# Designing a nanobody against an AraC/XylS-type helix-turn-helix protein

The target, an HTH araC/xylS-type domain-containing protein from Eubacteriales (possibly one domain of it): MRVKTAKQLLASSALTVTEIAGLLGFSSSQHFAASFKLYEGKTPTQYRCFAKEQNGLHNGKGRAARSRE

The starting nanobody: QVQLQESGGGLVQAGDSLRLSCTTSGSTSGITIMGWFRQAPGEEREFGASISWDGATYYADSVKGRFTISRDNAKNTVYLQMNSLKAEDTAVYYCAAVQQLGLFPPNVKLYWGQGTQVTVSS

Predicted structure:
């Protein structure tokens, strides 16, 4: 499922929303964002912010991405 | 761990062709997507092309029709055939691999190569 892979990439990588959309084969970043929000209830940007707060506290498991990365 | 090694970059003239290679090694089980990104000096990295484990391919509009991504499973290698090169294709090209690990818990890793320079002179 492309949205499940997108969630993991948003949480654990520095890829931008546009890069994830391309990598996963969405026709545009806007189409990706709409599909993601429909499935997840958050935009990709909102989800990344939420997920990085959970992961970026004292976890240290990998390189946390900042916004836009 | 997965290691990616790019090769095939160089200096070419506008209109020329060039083929990049990306060879994977290490613990490669679970790689579901491989792709190419590029970054010109002073610009943000941008998506170029990707290939999924099932053979589906995707291209950025700027390269569609000129670039072809392909895969040779026997060699653990993904290729980017770049035809009709233009000056704006000048960039460092990075290979990337998405590995889906673990059922307990699910986990996705992203790996990058070191990059190979492609320079297209007009």
């Amino acid at each position: 499922m492309r949205v499940k892979t997108a969630k993991q990439l948003l949480a654990s990588s520095a890829l931008t929303v546009t890069e994830i959309a391309g990598l996963l084969g969405f026709s545009s970043s806007q189409h990706f964002a709409a599909s993601f929000k429909l499935y997840e209830g958050k935009t990709p940007t909102q989800y990344r912010c939420f997920a990085k707060e959970q992961n970026g506290l004292h976890n240290g498991k990998g390189r946390a991405a900042r916004s836009r990365e | 761990q997965v290691q990616l090694q790019e090769s095939g970059g160089g200096l070419v003239q506008a209109g020329d062709s060039l083929r990049l290679s990306c060879t994977t090694s290490g613990s490669t089980s679970g790689i579901t997507i491989m792709g190419w990104f590029r970054q010109a000096p002073g610009e943000e990295r941008e998506f170029g092309a990707s290939i999924s484990w099932d053979g589906a391919t995707y291209y950025a509009d700027s390269v569609k029709g000129r670039f072809t991504i392909s895969r040779d499973n026997a060699k653990n290698t993904v290729y980017l055939q770049m035809n009709s090169l233009k000056a704006e294709d000048t960039a460092v090209y990075y290979c990337a691999a998405v590995q889906q690990l673990g059922l307990f818990p699910p986990n996705v890793k992203l790996y990058w190569g070191q990059g190979t320079q492609v320079t297209v002179s007009s």

Residues are numbered sequentially along each chain, not by an antibody scheme. The site consists of two helical stretches of the target and their adjoining loops. At the start, target Leu23 is surrounded by binder Ile33, Phe37, Phe47, Ser50 and Val98, while target Leu15 meets binder Phe37, Leu110 and Trp112. Binder Arg45 forms a salt bridge with target Glu19.

All structures and binding outcomes here come from computational prediction, not from measurement. Each variant is built on the current lead, the best design so far, and compared with it.

1. What happens when the binder takes two edits, Ser50 to Leu in CDR2 and Pro106 to Leu in CDR3? Result: The variant ranks far worse. Ser50 originally touches target Leu23 and hydrogen-bonds to its backbone, while Pro106 grazes target Gln8. With both leucines, the binder has no reliable placement. Losing the serine hydroxyl is a plausible cause, but this variant cannot separate the edits.

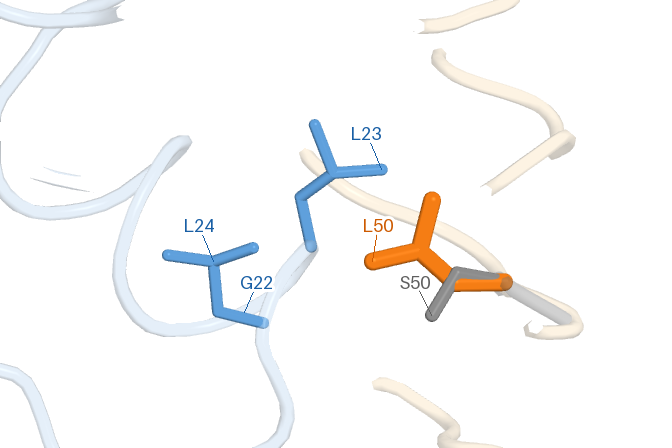
Ser50 to Leu, overlaid on the earlier pose near target Gly22, Leu23 and Leu24, with the old side chain gray, the new one orange and target residues blue. The close-ups each come from a single predicted structure, whose polar contacts are dashed; the text follows the consensus of the predictions, so the two can differ.

2. How does Val98 to Tyr in CDR3 fare? Result: It ranks worse. Valine rests against target Leu23, and with tyrosine the binding arrangement becomes uncertain. The larger ring may not fit among the side chains gathered around that leucine.

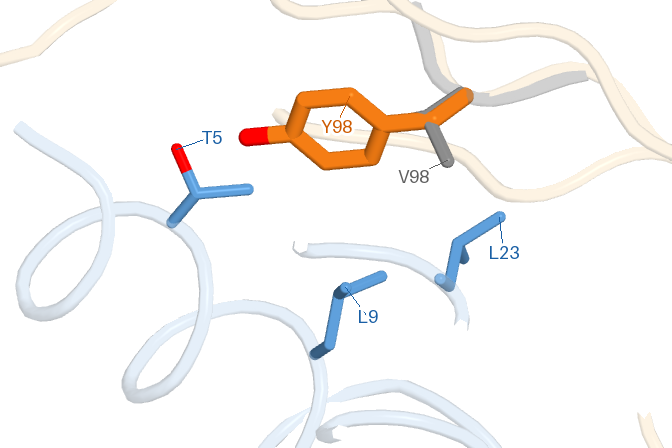
Val98 to Tyr, overlaid on the earlier pose, with target Thr5, Leu9 and Leu23.

3. What follows from changing Ser50 to Met? Result: The modelled interface deteriorates sharply, and no dependable pose emerges. Methionine is much longer than serine and cannot replace its hydrogen bond to the backbone of target Leu23. Either difference could matter.

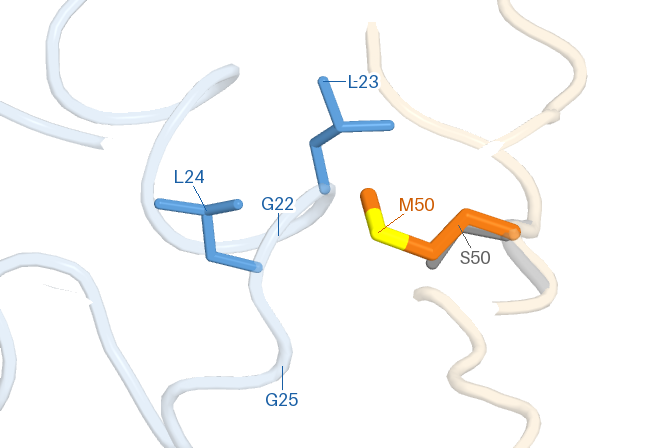
Ser50 to Met, overlaid on the earlier pose, with target Gly22 through Gly25.

4. What is the effect of Tyr58 to Phe in CDR2? Result: The ranking is essentially unchanged, and the current lead stays. Both rings lie against target Gly25, which suggests that the tyrosine hydroxyl adds little.

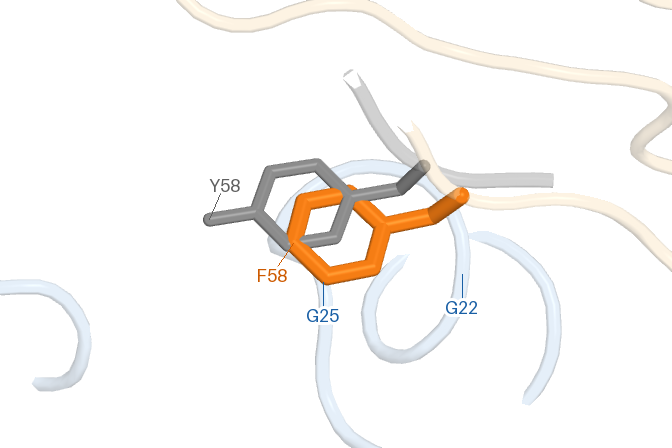
Tyr58 to Phe beside target Gly22 and Gly25.

5. How does Tyr58 to Asn compare? Result: It ranks better and becomes the current lead. Asparagine keeps the contact with target Gly25 and adds a hydrogen bond to the backbone of target Gly22. Binder Ser50 now bonds to Gly22 too, and binder Ile33 reaches target Leu24. Glycine leaves its backbone accessible, so a compact amide probably suits this stretch better than a ring.

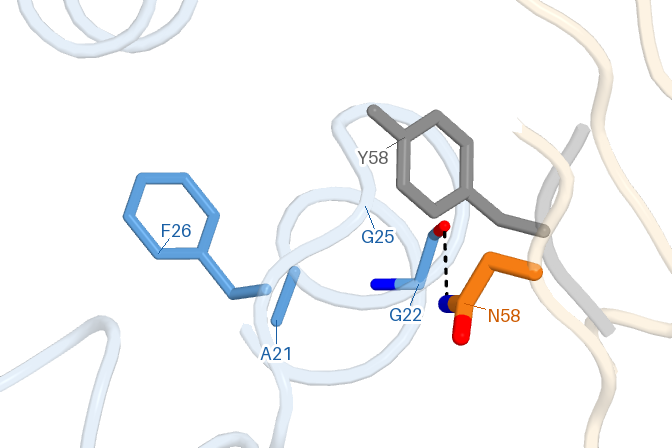
Tyr58 to Asn with target Ala21, Gly22, Gly25 and Phe26.

6. What comes of pairing Ser50 to Thr with Asn107 to Ser in CDR3? Result: The pair ranks far worse. In the current lead, Ser50 bonds to the backbones of target Gly22 and Leu23, whereas Asn107 only brushes target Gln8. The variant cannot be placed with confidence. Threonine's extra methyl group may crowd the backbone, though the other edit could contribute.

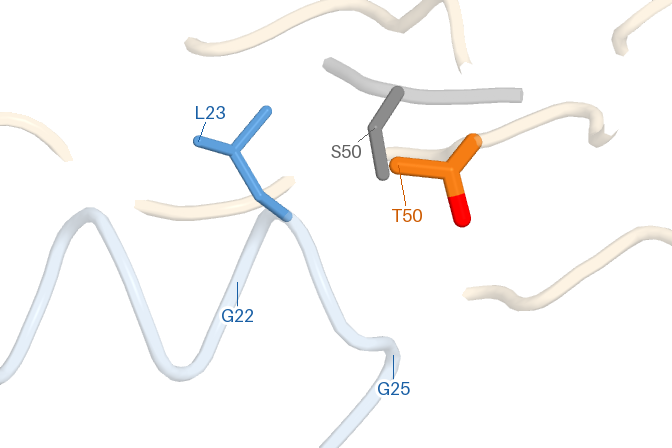
Ser50 to Thr near target Gly22, Leu23 and Gly25.

7. What do Ile33 to Arg in CDR1 and Asn58 to Pro do together? Result: The modelled interface deteriorates greatly, leaving no trustworthy pose. Arginine puts a charge where isoleucine meets target Leu23 and Leu24, and proline removes the amide that bonds to target Gly22. Either edit, or both, could be responsible.

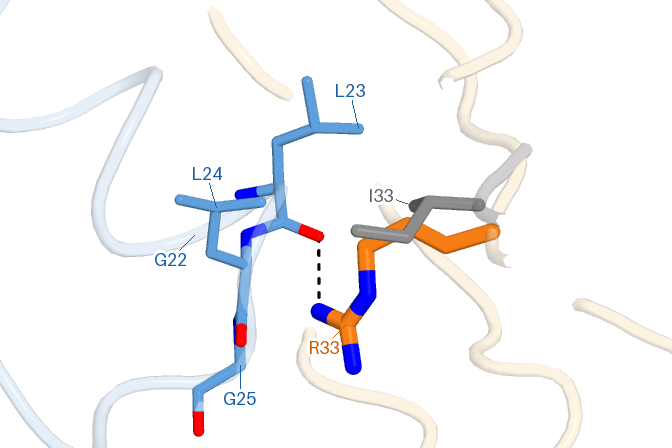
Ile33 to Arg with target Gly22 through Gly25.

8. How does the design respond to Gln100 to Glu in CDR3? Result: The modelled interface improves, and the edit is carried forward. Glutamine hardly reaches target Thr5, but glutamate sits against it and forms a hydrogen bond, plausibly because a carboxylate is a strong acceptor. Nearby, binder Pro106 trades its packing against target Gln8 for a backbone hydrogen bond.

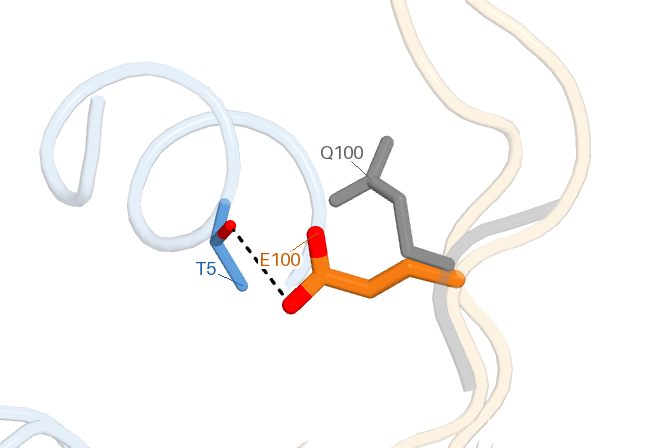
Gln100 to Glu beside target Thr5.

9. Where does Ser50 to Tyr rank? Result: Far worse than the current lead. Serine's bonds to target Gly22 and Leu23 give way to an uncertain arrangement. Tyrosine also has a hydroxyl, but its ring probably holds that group too far out and takes up too much room.

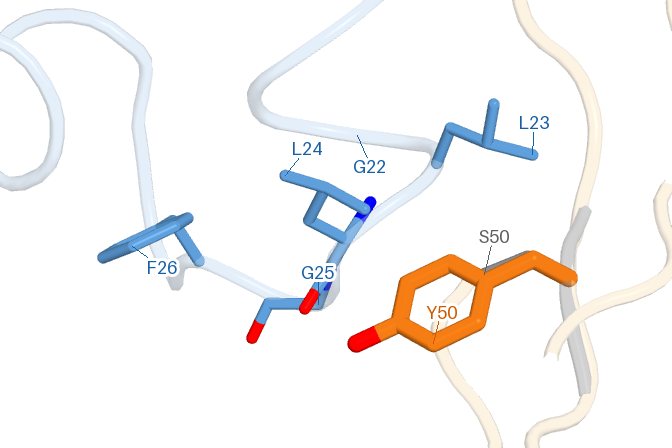
Ser50 to Tyr, overlaid on the earlier pose, with target Gly22 through Phe26.

10. What does Pro105 to Ile in CDR3 do? Result: The ranking stays about level, and the edit is not kept. Proline only skims target Gln8 and isoleucine makes no lasting target contact, so this side chain seems peripheral.

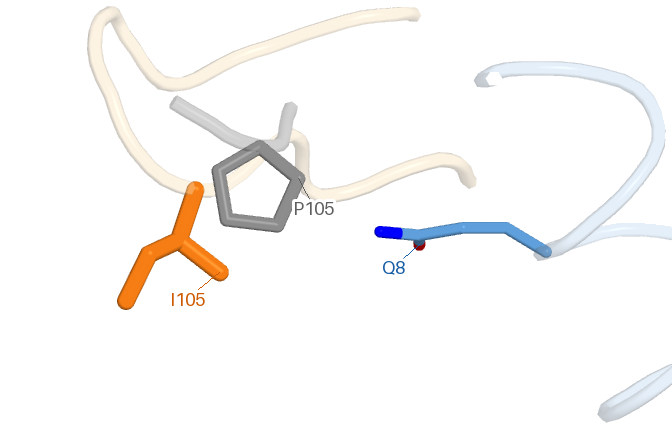
Pro105 to Ile near target Gln8.

11. What is the outcome of Val108 to Asn in CDR3? Result: The variant ranks far worse and has no convincing pose. Valine nestles against target Thr5, Gln8 and Leu9, with a backbone hydrogen bond to Gln8. Asparagine is similar in size but polar, and probably a poor partner for the nonpolar surface around Leu9.

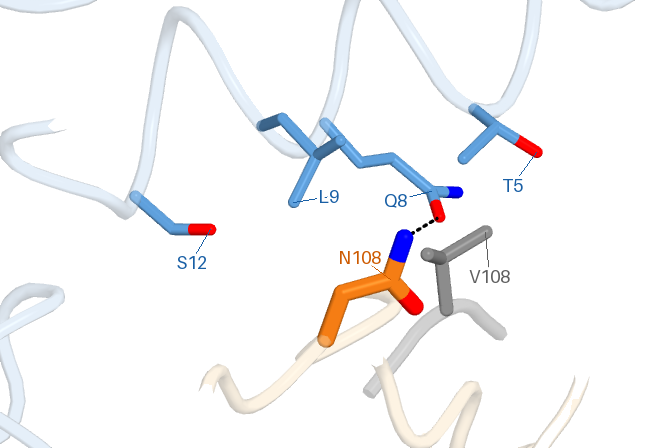
Val108 to Asn with target Thr5, Gln8, Leu9 and Ser12.

12. How do Ser50 to Thr and Ser52 to Met, both in CDR2, perform? Result: Together they rank worse. Thr50 retains its contact and hydrogen bond with target Leu23 but lacks the bond to Gly22. Residue 52, previously just within reach of target Arg2, now leans on target Leu24, while binder Ile33 loses its contact there. Either loss might explain the decline.

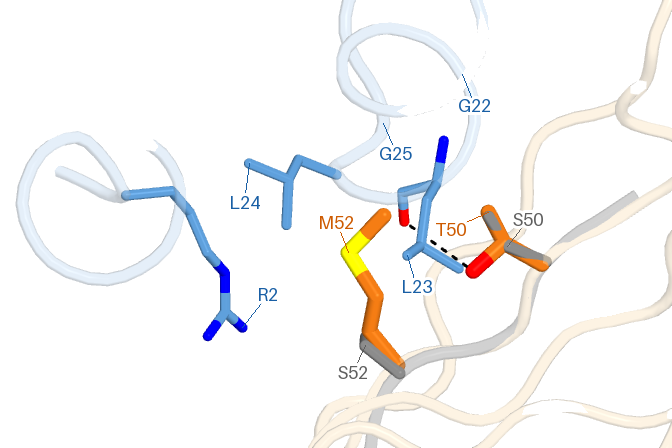
Ser50 to Thr and Ser52 to Met with target Arg2 and Gly22 through Gly25.

13. What happens with Ile33 to Leu? Result: The modelled interface deteriorates severely. Isoleucine contacts target Arg2, Leu23 and Leu24, whereas its replacement only grazes the two leucines. These side chains are isomers, so the position of the branch appears to matter.

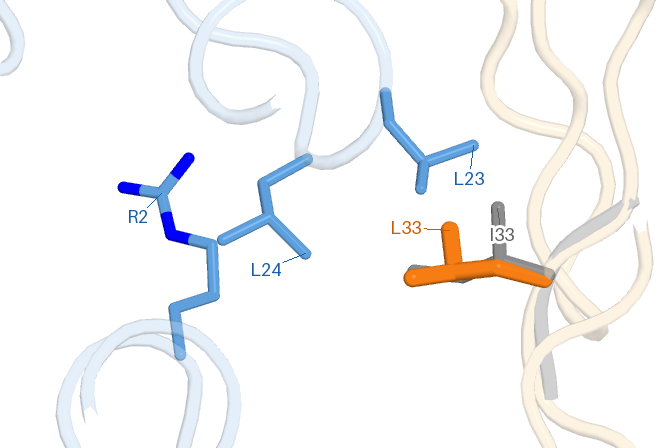
Ile33 to Leu beside target Arg2, Leu23 and Leu24.

14. How does Ile33 to Lys fare? Result: It ranks worse. Lysine keeps a contact with target Leu24, perhaps through its hydrocarbon stem, but loses target Arg2 and Leu23. This again suggests that isoleucine's shape covers the patch more fully.

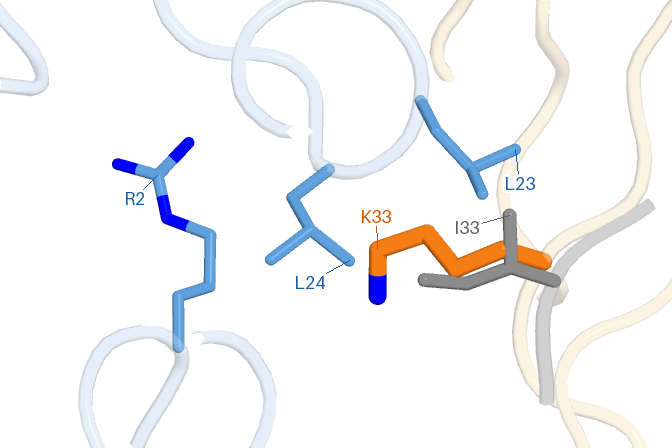
Ile33 to Lys beside target Arg2, Leu23 and Leu24.

15. What follows from combining Pro106 to Leu with Asn107 to Thr? Result: The variant ranks better and takes over as the current lead. Leu106 keeps the backbone hydrogen bond to target Gln8 and adds contact with target Lys4, while residue 107 still only brushes Gln8. The added packing is a plausible explanation, although neither edit is tested alone. Leucine's acceptance here also points to Ser50 to Leu as the likelier problem in variant 1.

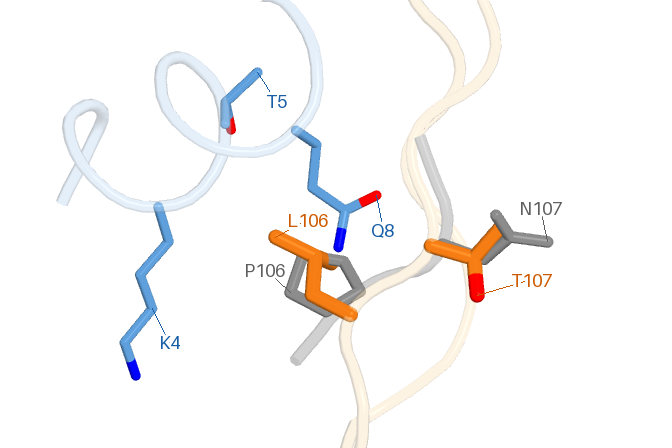
Pro106 to Leu and Asn107 to Thr with target Lys4, Thr5 and Gln8.

16. What is the effect of Asn58 to Ile? Result: The design ranks far worse. In the current lead, asparagine bonds to the backbones of target Gly22 and Phe26. Isoleucine still touches target Gly25 but makes neither bond, and a regained contact between binder Ile33 and target Arg2 apparently cannot compensate.

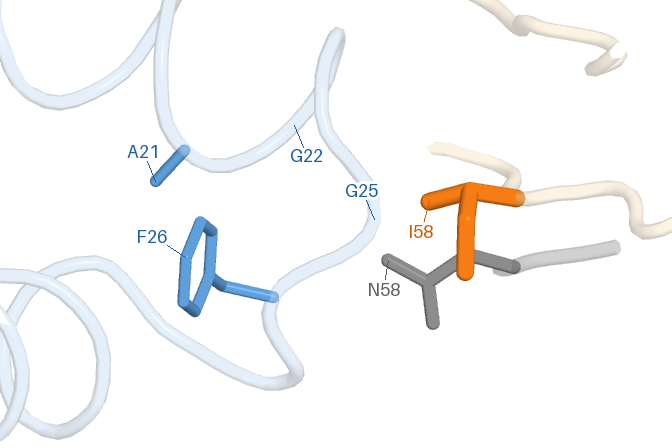
Asn58 to Ile with target Ala21, Gly22, Gly25 and Phe26.

17. How does Asn58 to Asp compare? Result: The modelled interface deteriorates sharply. Contact with target Gly25 remains, but both backbone hydrogen bonds disappear. Aspartate has nearly the same shape as asparagine, so the likely causes are its lack of a hydrogen-bond donor and its negative charge near backbone carbonyls.

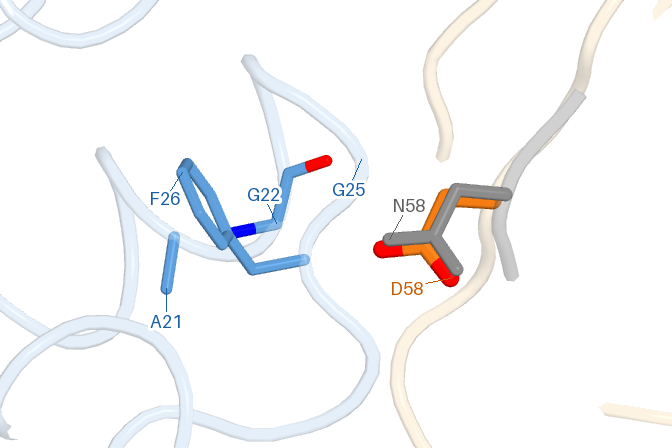
Asn58 to Asp with target Ala21, Gly22, Gly25 and Phe26.

The best design overall is variant 15, which carries Tyr58 to Asn, Gln100 to Glu, Pro106 to Leu and Asn107 to Thr. It ranks far better than the starting nanobody, and its interface is predicted with confidence.

Its sequence: QVQLQESGGGLVQAGDSLRLSCTTSGSTSGITIMGWFRQAPGEEREFGASISWDGATNYADSVKGRFTISRDNAKNTVYLQMNSLKAEDTAVYYCAAVQELGLFPLTVKLYWGQGTQVTVSS

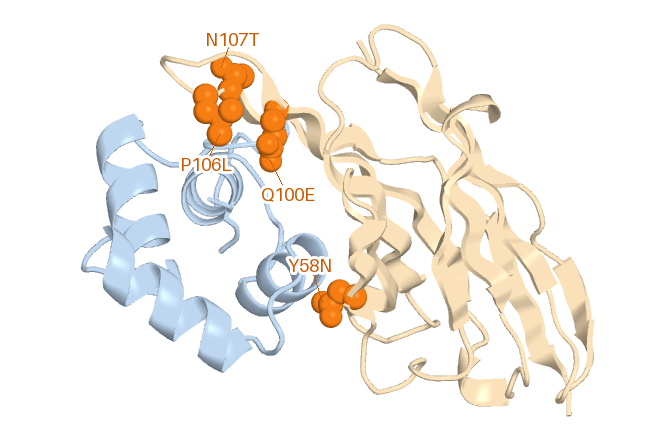
The final complex, with the target pale blue, the binder pale orange and side chains that differ from the start as orange spheres.

Along the target backbone from Gly22 to Phe26, the predictions favor small, neutral hydrogen-bonding side chains: serine at binder position 50 and asparagine at 58. Against the target's leucines they favor compact, branched hydrophobic residues, with binder Ile33 on Leu23 and Leu24, Val98 on Leu23, and Val108 on Leu9. They also favor binder Glu100 beside target Thr5, and the binder pair Leu106 and Thr107 near target Lys4 and Gln8. Framework residues Phe37, Arg45, Phe47, Leu110 and Trp112 complete the modelled interface around target Leu15, Glu19 and Leu23, though no variant tests them.

The predictions argue against bulk at binder position 50, tyrosine at 98, a polar amide at 108, and giving up asparagine's hydrogen bonds at 58. Even close substitutes, leucine at 33 and aspartate at 58, are strongly disfavored, which suggests that this site rewards exact shape and well-placed hydrogen-bond donors.